# Designing a minibinder for a DUF5615 domain

An arginine stands at the centre of this site, flanked by another on each side along an exposed strand. The strand belongs to the target, a DUF5615 domain-containing protein from Eubacteriales. All structures and effects on binding described here are computed, with none measured in a laboratory.

Target sequence: MKIKIDENLPINVVDLFRSDGHDVESVYSENIQGCSDQILMRKCQEEGRVIITLDYDFSNIIAYPPEKSEGVIVLRAKEQSKDAVLKVVRDLLPRLAGEFFPGQLWIVEENRIRIRSKE

Starting binder, 77 residues: MIKLRPNKLYNIRFPDGEEDLGLTNKDGDIAAVDKDDGTAQPYPPSAYKVLDRVIFFKLTKKEIKSKKKLIKFFKSQ

Folding the sequences together gives this model.
């Protein structure tokens, strides 16, 4: 899967996704850190990448329609510590195959994934 | 109308604002556990709003019981 890692995620998140066989870029490796959410969404559309973010504003499907993209994954750890985020990512990774489809919004919590799509 | 996937769990909302866990059958029909008497009940599409589909990493003991009731309900249909 082609992935863009948003800013403020631990660098270890990049390593976890790459170790699982994904094609990963980050906003830092492309020098677009601090860009607007609209710019990030457009870059991901151009590159055919799913967005991985901590920013819950991406769950607003009116502002950021996931069907206009490869998809959006919002990580909701109970605390935004490195360890809590990495745990959420480790739980998420085995679920991507066969469950994630382009244009979906996934809100990944510590005990569940909430999936929204415009059918 | 939102198209429901078969044999999946969904968060649904009733008109009184109560949210609940529903299970779909092979046809996308939904059932949920009635909070008042604890029984599995079917609901027509007009009775609820679909919020999102859910994949659990870990179910609570209560959620396991509810899921088992809903599976048993659909097997008896």
């Amino acid at each position: 899967m082609k992935i863009k890692i948003d800013e403020n995620l631990p660098i270890n998140v990049v390593d976890l996704f790459r170790s699982d066989g994904h094609d990963v870029e980050s906003v830092y490796s492309e020098n677009i850190q601090g860009c607007s959410d609209q710019i990030l969404m457009r870059k991901c559309q151009e590159e055919g990448r799913v967005i991985i973010t901590l920013d819950y504003d991406f769950s607003n499907i009116i502002a950021y329609p996931p069907e206009k993209s490869e998809g959006v994954i919002v990580l909701r750890a109970k605390e935004q510590s490195k360890d809590a985020v990495l745990k959420v990512v480790r739980d998420l990774l085995p679920r991507l195959a066969g469950e994630f489809f382009p244009g979906q919004l996934w809100i990944v919590e510590e005990n569940r994934i909430r999936i929204r799509s415009k059918e | 109308m939102i198209k429901l996937r078969p044999n999946k769990l969904y968060n649904i909302r009733f008109p009184d604002g109560e949210e609940d866990l529903g299970l779909t059958n092979k046809d996308g029909d939904i059932a949920a556990v009635d909070k008042d008497d604890g029984t599995a009940q079917p609901y027509p599409p007009s009775a609820y709003k679909v919020l999102d589909r859910v994949i659990f990493f870990k179910l609570t003991k209560k959620e396991i019981k509810s899921k088992k009731k809903l599976i048993k309900f659909f097997k008896s249909q």

The binder's fifth strand pairs with the target's strand: binder Arg53, Ile55 and Phe57 form backbone hydrogen bonds with target Ile115, Ile113 and Asn111, respectively. Each mutant alters the binder and is compared with the parent sequence, meaning the best design so far.

## The paired strands

What happens with D52L? The mutant ranks far worse. Binder Asp52 forms a salt bridge with target Arg114, whereas with leucine the model cannot place the binder reliably. Leucine is similar in size but uncharged, which suggests that the arginine needs a negative partner.

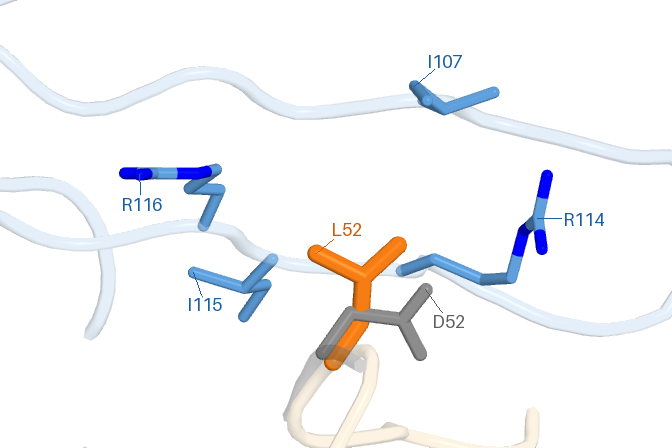
D52L near target Arg114 and Arg116, with the old side chain in gray, the new one in orange and target residues in blue. The close-ups each come from a single predicted structure, whose polar contacts are dashed; the discussion ignores those that don't recur across predictions.

How does D52E compare? Predicted binding is essentially unchanged. The longer glutamate keeps the salt bridge to target Arg114 and also reaches Arg116, while binder Arg5 gains one with target Glu99. Either acid appears to serve, and the parent sequence stays.

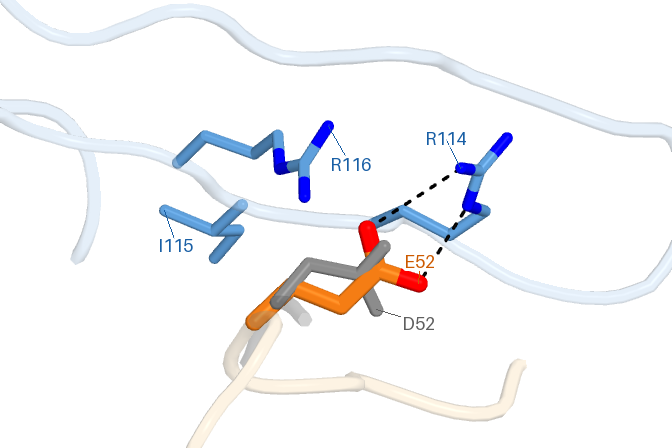
D52E beside target Arg114, Ile115 and Arg116.

What does V54W do? It ranks about level with the parent sequence and is not kept. Binder Val54 rests against target Arg112, and tryptophan extends to Arg114 as well. The binder shifts: its Asn11 hydrogen-bonds to target Arg114, and its Ile55 trades target Arg95 and Glu99 for Trp106 and Ile113. Binder Arg53 loses its salt bridge to Glu99, so gains and losses may cancel.

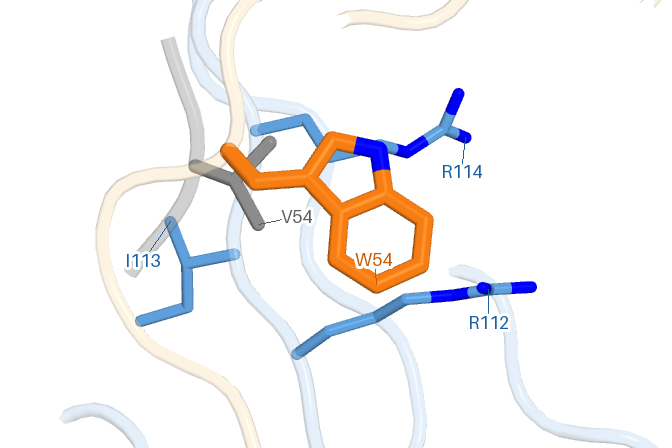
V54W beside target Arg112, Ile113 and Arg114.

What follows from combining I2H, V54Y and F57L? The mutant comes out far behind in the prediction, with no dependable binding position. Binder Ile2 only grazes target Glu119, and position 54 has already tolerated a large ring. Binder Phe57, however, nestles among target Asp91, Leu92, Val108, Asn111, Arg112 and Ile113, a space that leucine may fill poorly. It is the likeliest cause, though it is not tested alone.

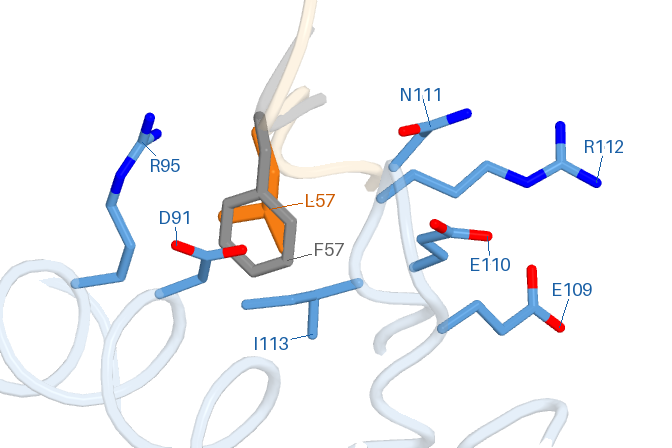
F57L with target Asp91, Asn111, Arg112 and Ile113.

## The binder's N-terminus, strands and loops

How do I2M, I30L and D52E fare together? Predicted binding is improved, and this mutant becomes the parent sequence. Binder Met2 lies against target Arg116, Glu52 bridges Arg114 and Arg116, and position 30, in the third strand, stays off the target. Since D52E alone was neutral, the gain presumably involves another change or the combination. Flexible methionine may suit the arginine's hydrocarbon stem.

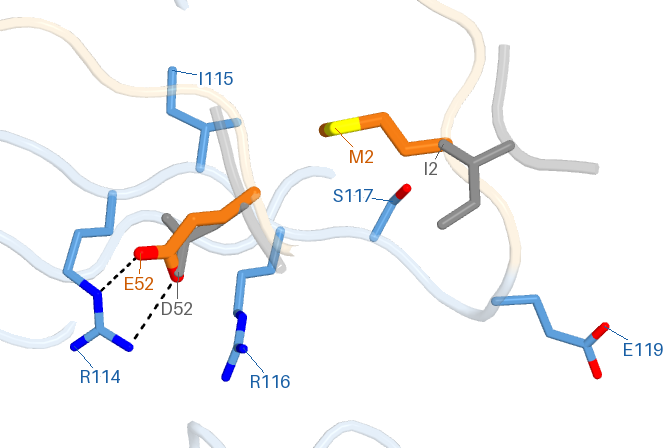
D52E and I2M near target Arg114, Arg116 and Glu119.

What is the effect of L51I? The mutant ranks better and is carried forward. Either side chain merely brushes target Arg116, but contacts appear elsewhere: binder Met1 makes a backbone hydrogen bond with target Lys118, binder Ile55 meets target Ile113, and binder Lys58 meets target Asn111. Isoleucine branches next to the backbone and favors strands, so it may steady the pairing.

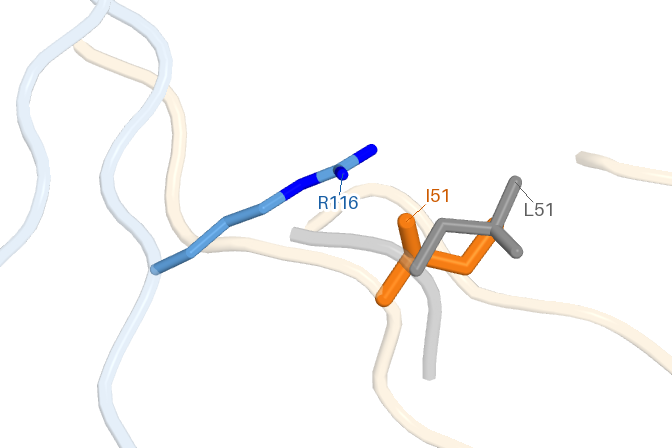
L51I beside target Arg116.

Does P15K matter? The modelled interaction is about as strong as before, and the change is left out. Neither residue at this binder loop position keeps contact with the target. Binder Lys58 slips off target Asn111 at no evident cost.

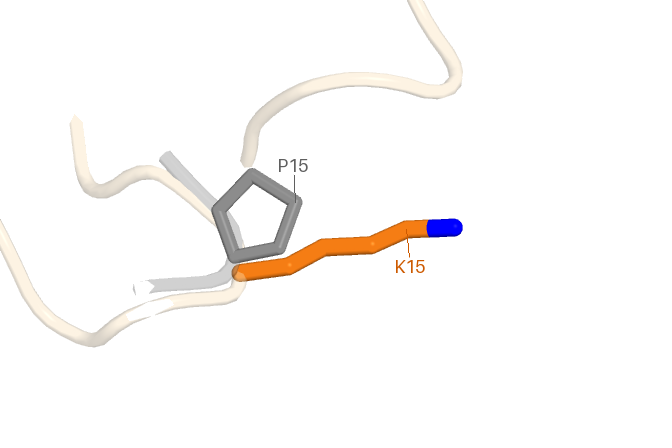
P15K, with no target residue near enough to draw.

What comes of M2I, I51K and F57N? This mutant is expected to be a much weaker binder, and its placement becomes uncertain. It removes binder Met2, which lay against target Arg116 and Ser117, puts a positive charge near Arg116, and replaces the Phe57 ring with a small polar group beside target Val108 and Ile113. Any of these could contribute.

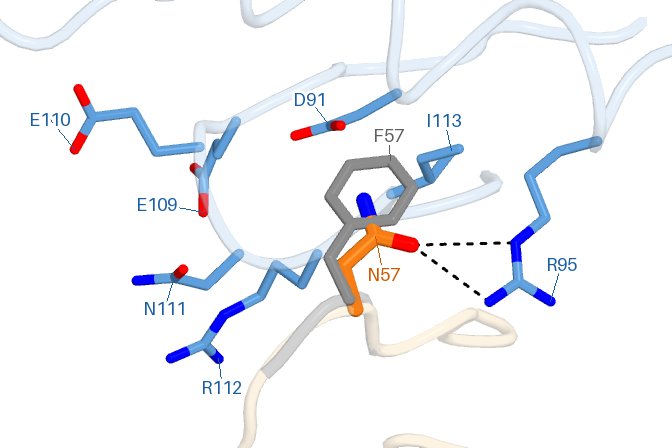
F57N with target Asp91, Asn111, Arg112 and Ile113.

And K8D, V54A and I55T? The mutant ranks far worse, and the model finds no trustworthy arrangement. Binder Lys8 had a salt bridge with target Glu99, which aspartate would be expected to repel. Alanine offers target Arg112 less surface than valine, and threonine brings a hydroxyl where binder Ile55 met target Arg95, Glu99, Ile113 and Ile115. The effects cannot be separated.

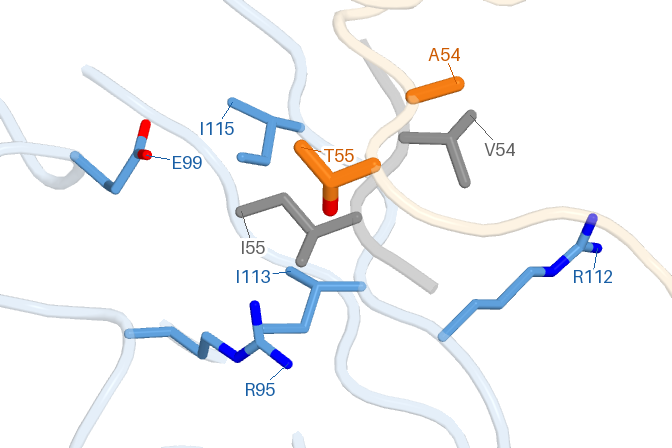
I55T and V54A, laid onto the parent's pose, near target Arg95, Glu99, Arg112, Ile113 and Ile115.

## The rim of the interface and its surroundings

What does D36E bring? Predicted binding is about the same, so the parent sequence stands. Both acids sit in a binder loop without lasting target contact. Binder Ile55 loses touch with target Ile113, apparently harmlessly.

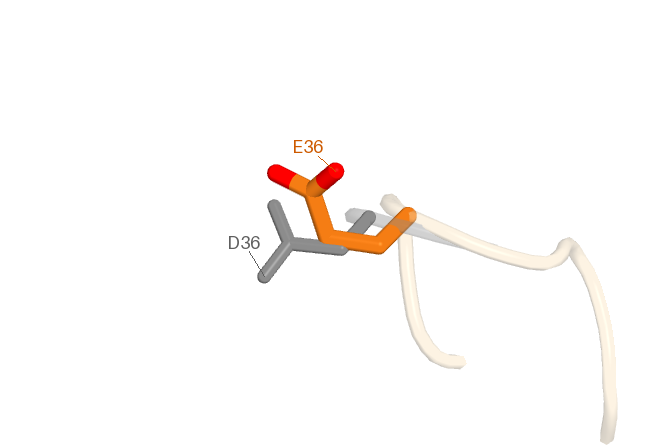
D36E, with no target residue within drawing range.

How does I51V perform? It ranks roughly level and is not adopted. Valine skims target Arg116 as isoleucine does, and binder Ile55 again loses its side-chain contact with target Ile113. Valine is also branched next to the backbone, which fits the idea that strand preference matters here.

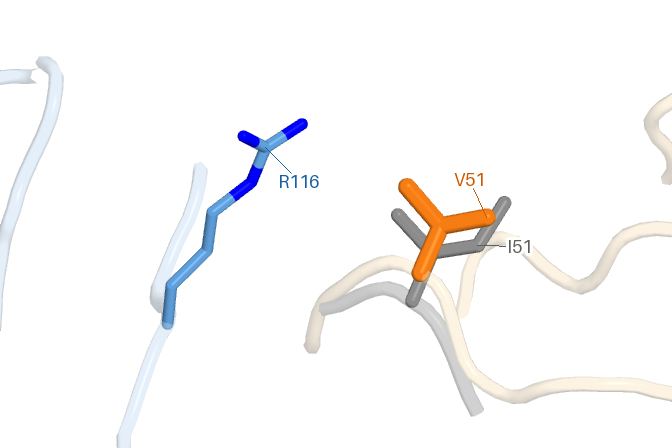
I51V beside target Arg116.

What about L9F? The modelled interaction gets stronger, and the mutant becomes the parent sequence. Position 9, in the binder's first strand, has no sustained target contact before or after. Binder Met1, Met2 and Ile55 even lose contacts with target Lys118, Arg116 and Ile113, respectively. The contacts do not explain the gain, which might arise within the binder's own fold.

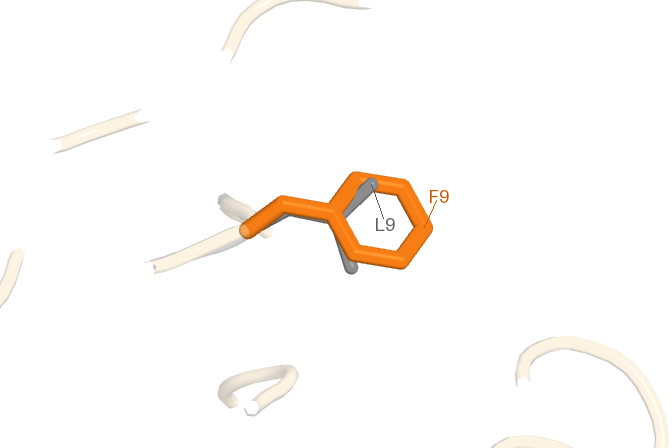
L9F, with no target residue close enough to show.

What does F56W produce? Predicted binding is greatly reduced. Both rings lie against target Arg112 from the binder's fifth strand, so the contacts leave the drop unexplained. The bulkier indole may fit less well.

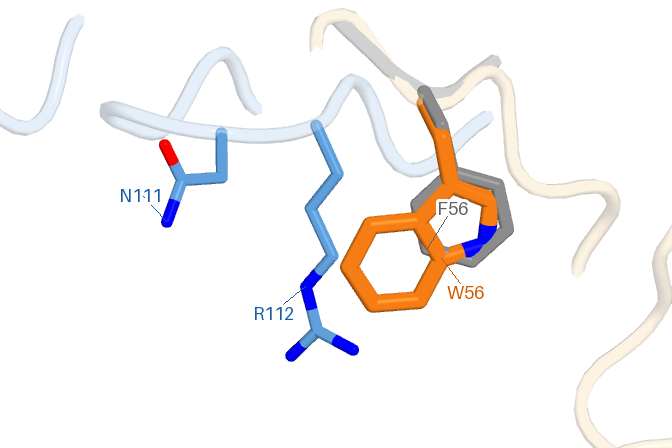
F56W beside target Asn111 and Arg112.

Where does G28V land? It comes out ahead in the prediction and is kept. Neither residue, in the binder's third strand, holds contact with the target. Binder Met2 returns to target Arg116, while binder Arg5 loses a salt bridge with target Glu99. Valine suits strands far better than glycine and may firm up the sheet.

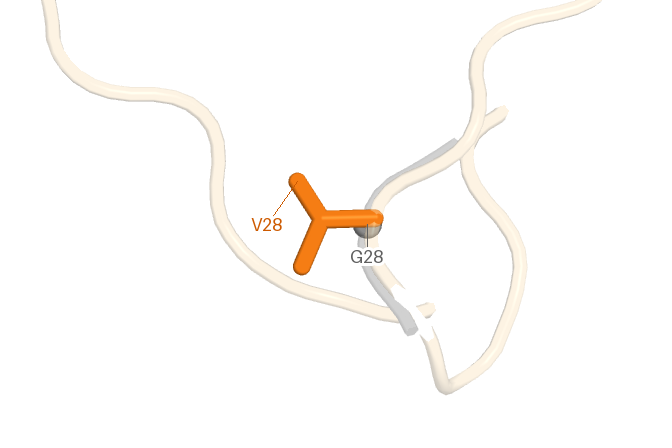
G28V, with no target residue near enough to appear.

## Facing target Arg114 and Arg116

What happens with E52W? The mutant ranks far worse. Binder Glu52 formed salt bridges with target Arg114 and Arg116, and with tryptophan no convincing complex emerges. An aromatic ring can stack against arginine, but here it seems a poor substitute for charge.

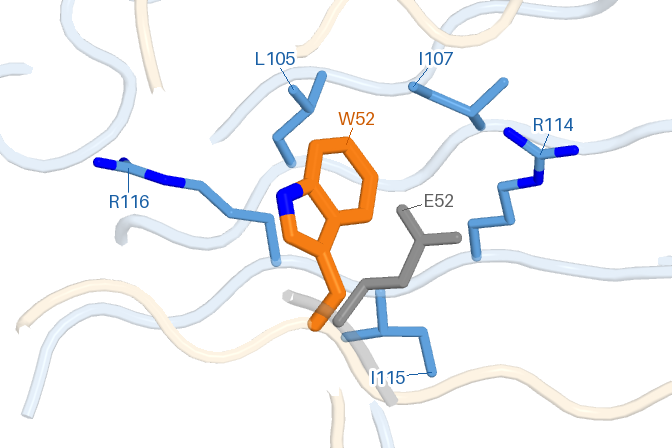
E52W near target Ile107, Arg114 and Arg116.

How do M2H, R5Y and E52Q fare? The modelled interaction gets much weaker, and the binder's position is again in doubt. Binder Met2 had rested on target Arg116, and binder Arg5 had lightly touched target Phe101. Glutamine keeps glutamate's shape without its charge, making it the leading suspect, although the other changes may share responsibility.

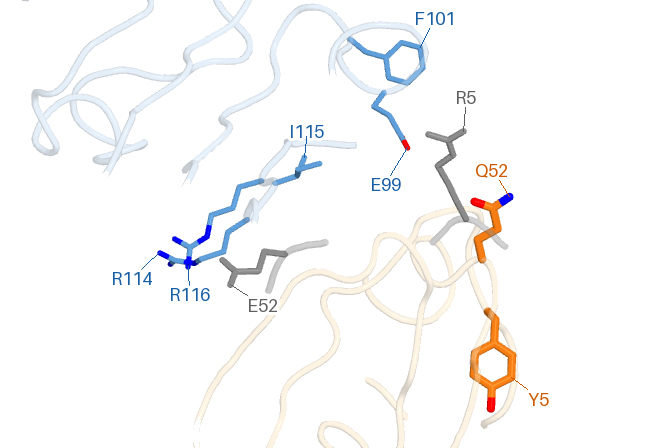
E52Q and R5Y, laid onto the parent's pose, near target Glu99, Phe101, Arg114 and Arg116.

What results from R5K, I51T and E52A? The mutant falls far behind in the prediction. Binder Ala52 still touches target Arg114, but the salt bridges are gone. Binder Lys5 loses the faint contact with target Phe101, Thr51 grazes target Ile115 and Arg116, and Lys58 leaves target Asn111. The missing acid is a plausible cause, though not isolated here.

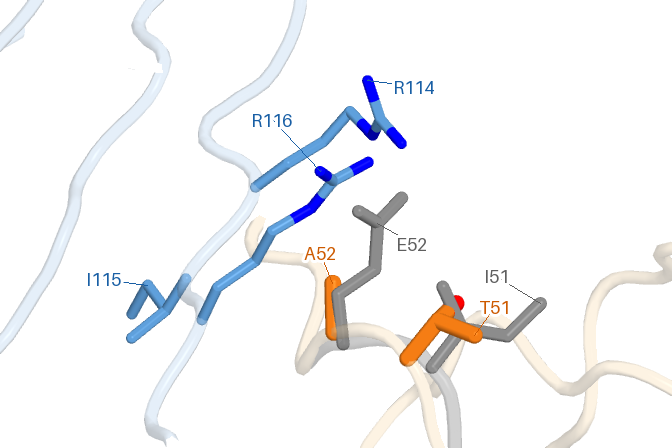
E52A and I51T beside target Arg114, Ile115 and Arg116.

## The complex as a whole

The best design carries I2M, L9F, G28V, I30L, L51I and D52E. It ranks far better than the start, and its interface is predicted with confidence.

Final binder: MMKLRPNKFYNIRFPDGEEDLGLTNKDVDLAAVDKDDGTAQPYPPSAYKVIERVIFFKLTKKEIKSKKKLIKFFKSQ

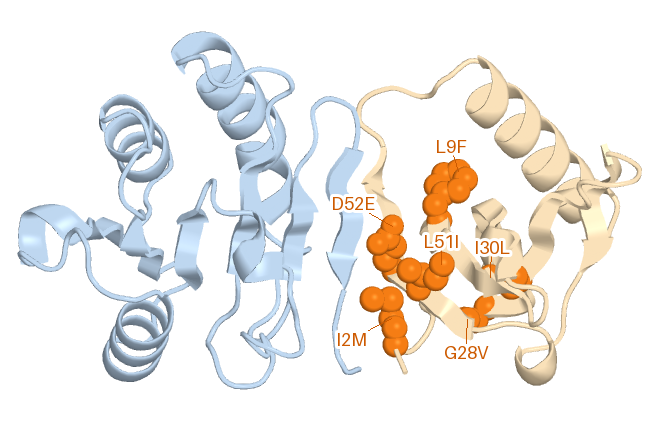
The final complex, with the target in pale blue, the binder in pale orange and side chains that differ from the start as orange spheres.

## What this target wants

The predictions favor a binder strand that pairs with the target's backbone from Asn111 to Ile115, with an acid at binder position 52. Aspartate reaches target Arg114, and glutamate also reaches Arg116. Every mutant lacking this charge ranks far worse.

Along that strand, the favored design uses Arg53 opposite target Glu99, hydrophobic Ile55 against target Ile115, and Val54 and Phe56 against target Arg112. Tryptophan is tolerated at 54 but best avoided at 56. At the ends, binder Met2 covers target Arg116, Lys58 meets target Asn111, and Phe57 fits among target Asp91, Asn111, Arg112 and Ile113. Smaller or more polar residues at 55 and 57 look risky, though the evidence comes only from combined changes.

Behind the interface, the predictions favor isoleucine or valine at binder position 51, valine at 28 and phenylalanine at 9, probably because they support the sheet that presents the binding strand.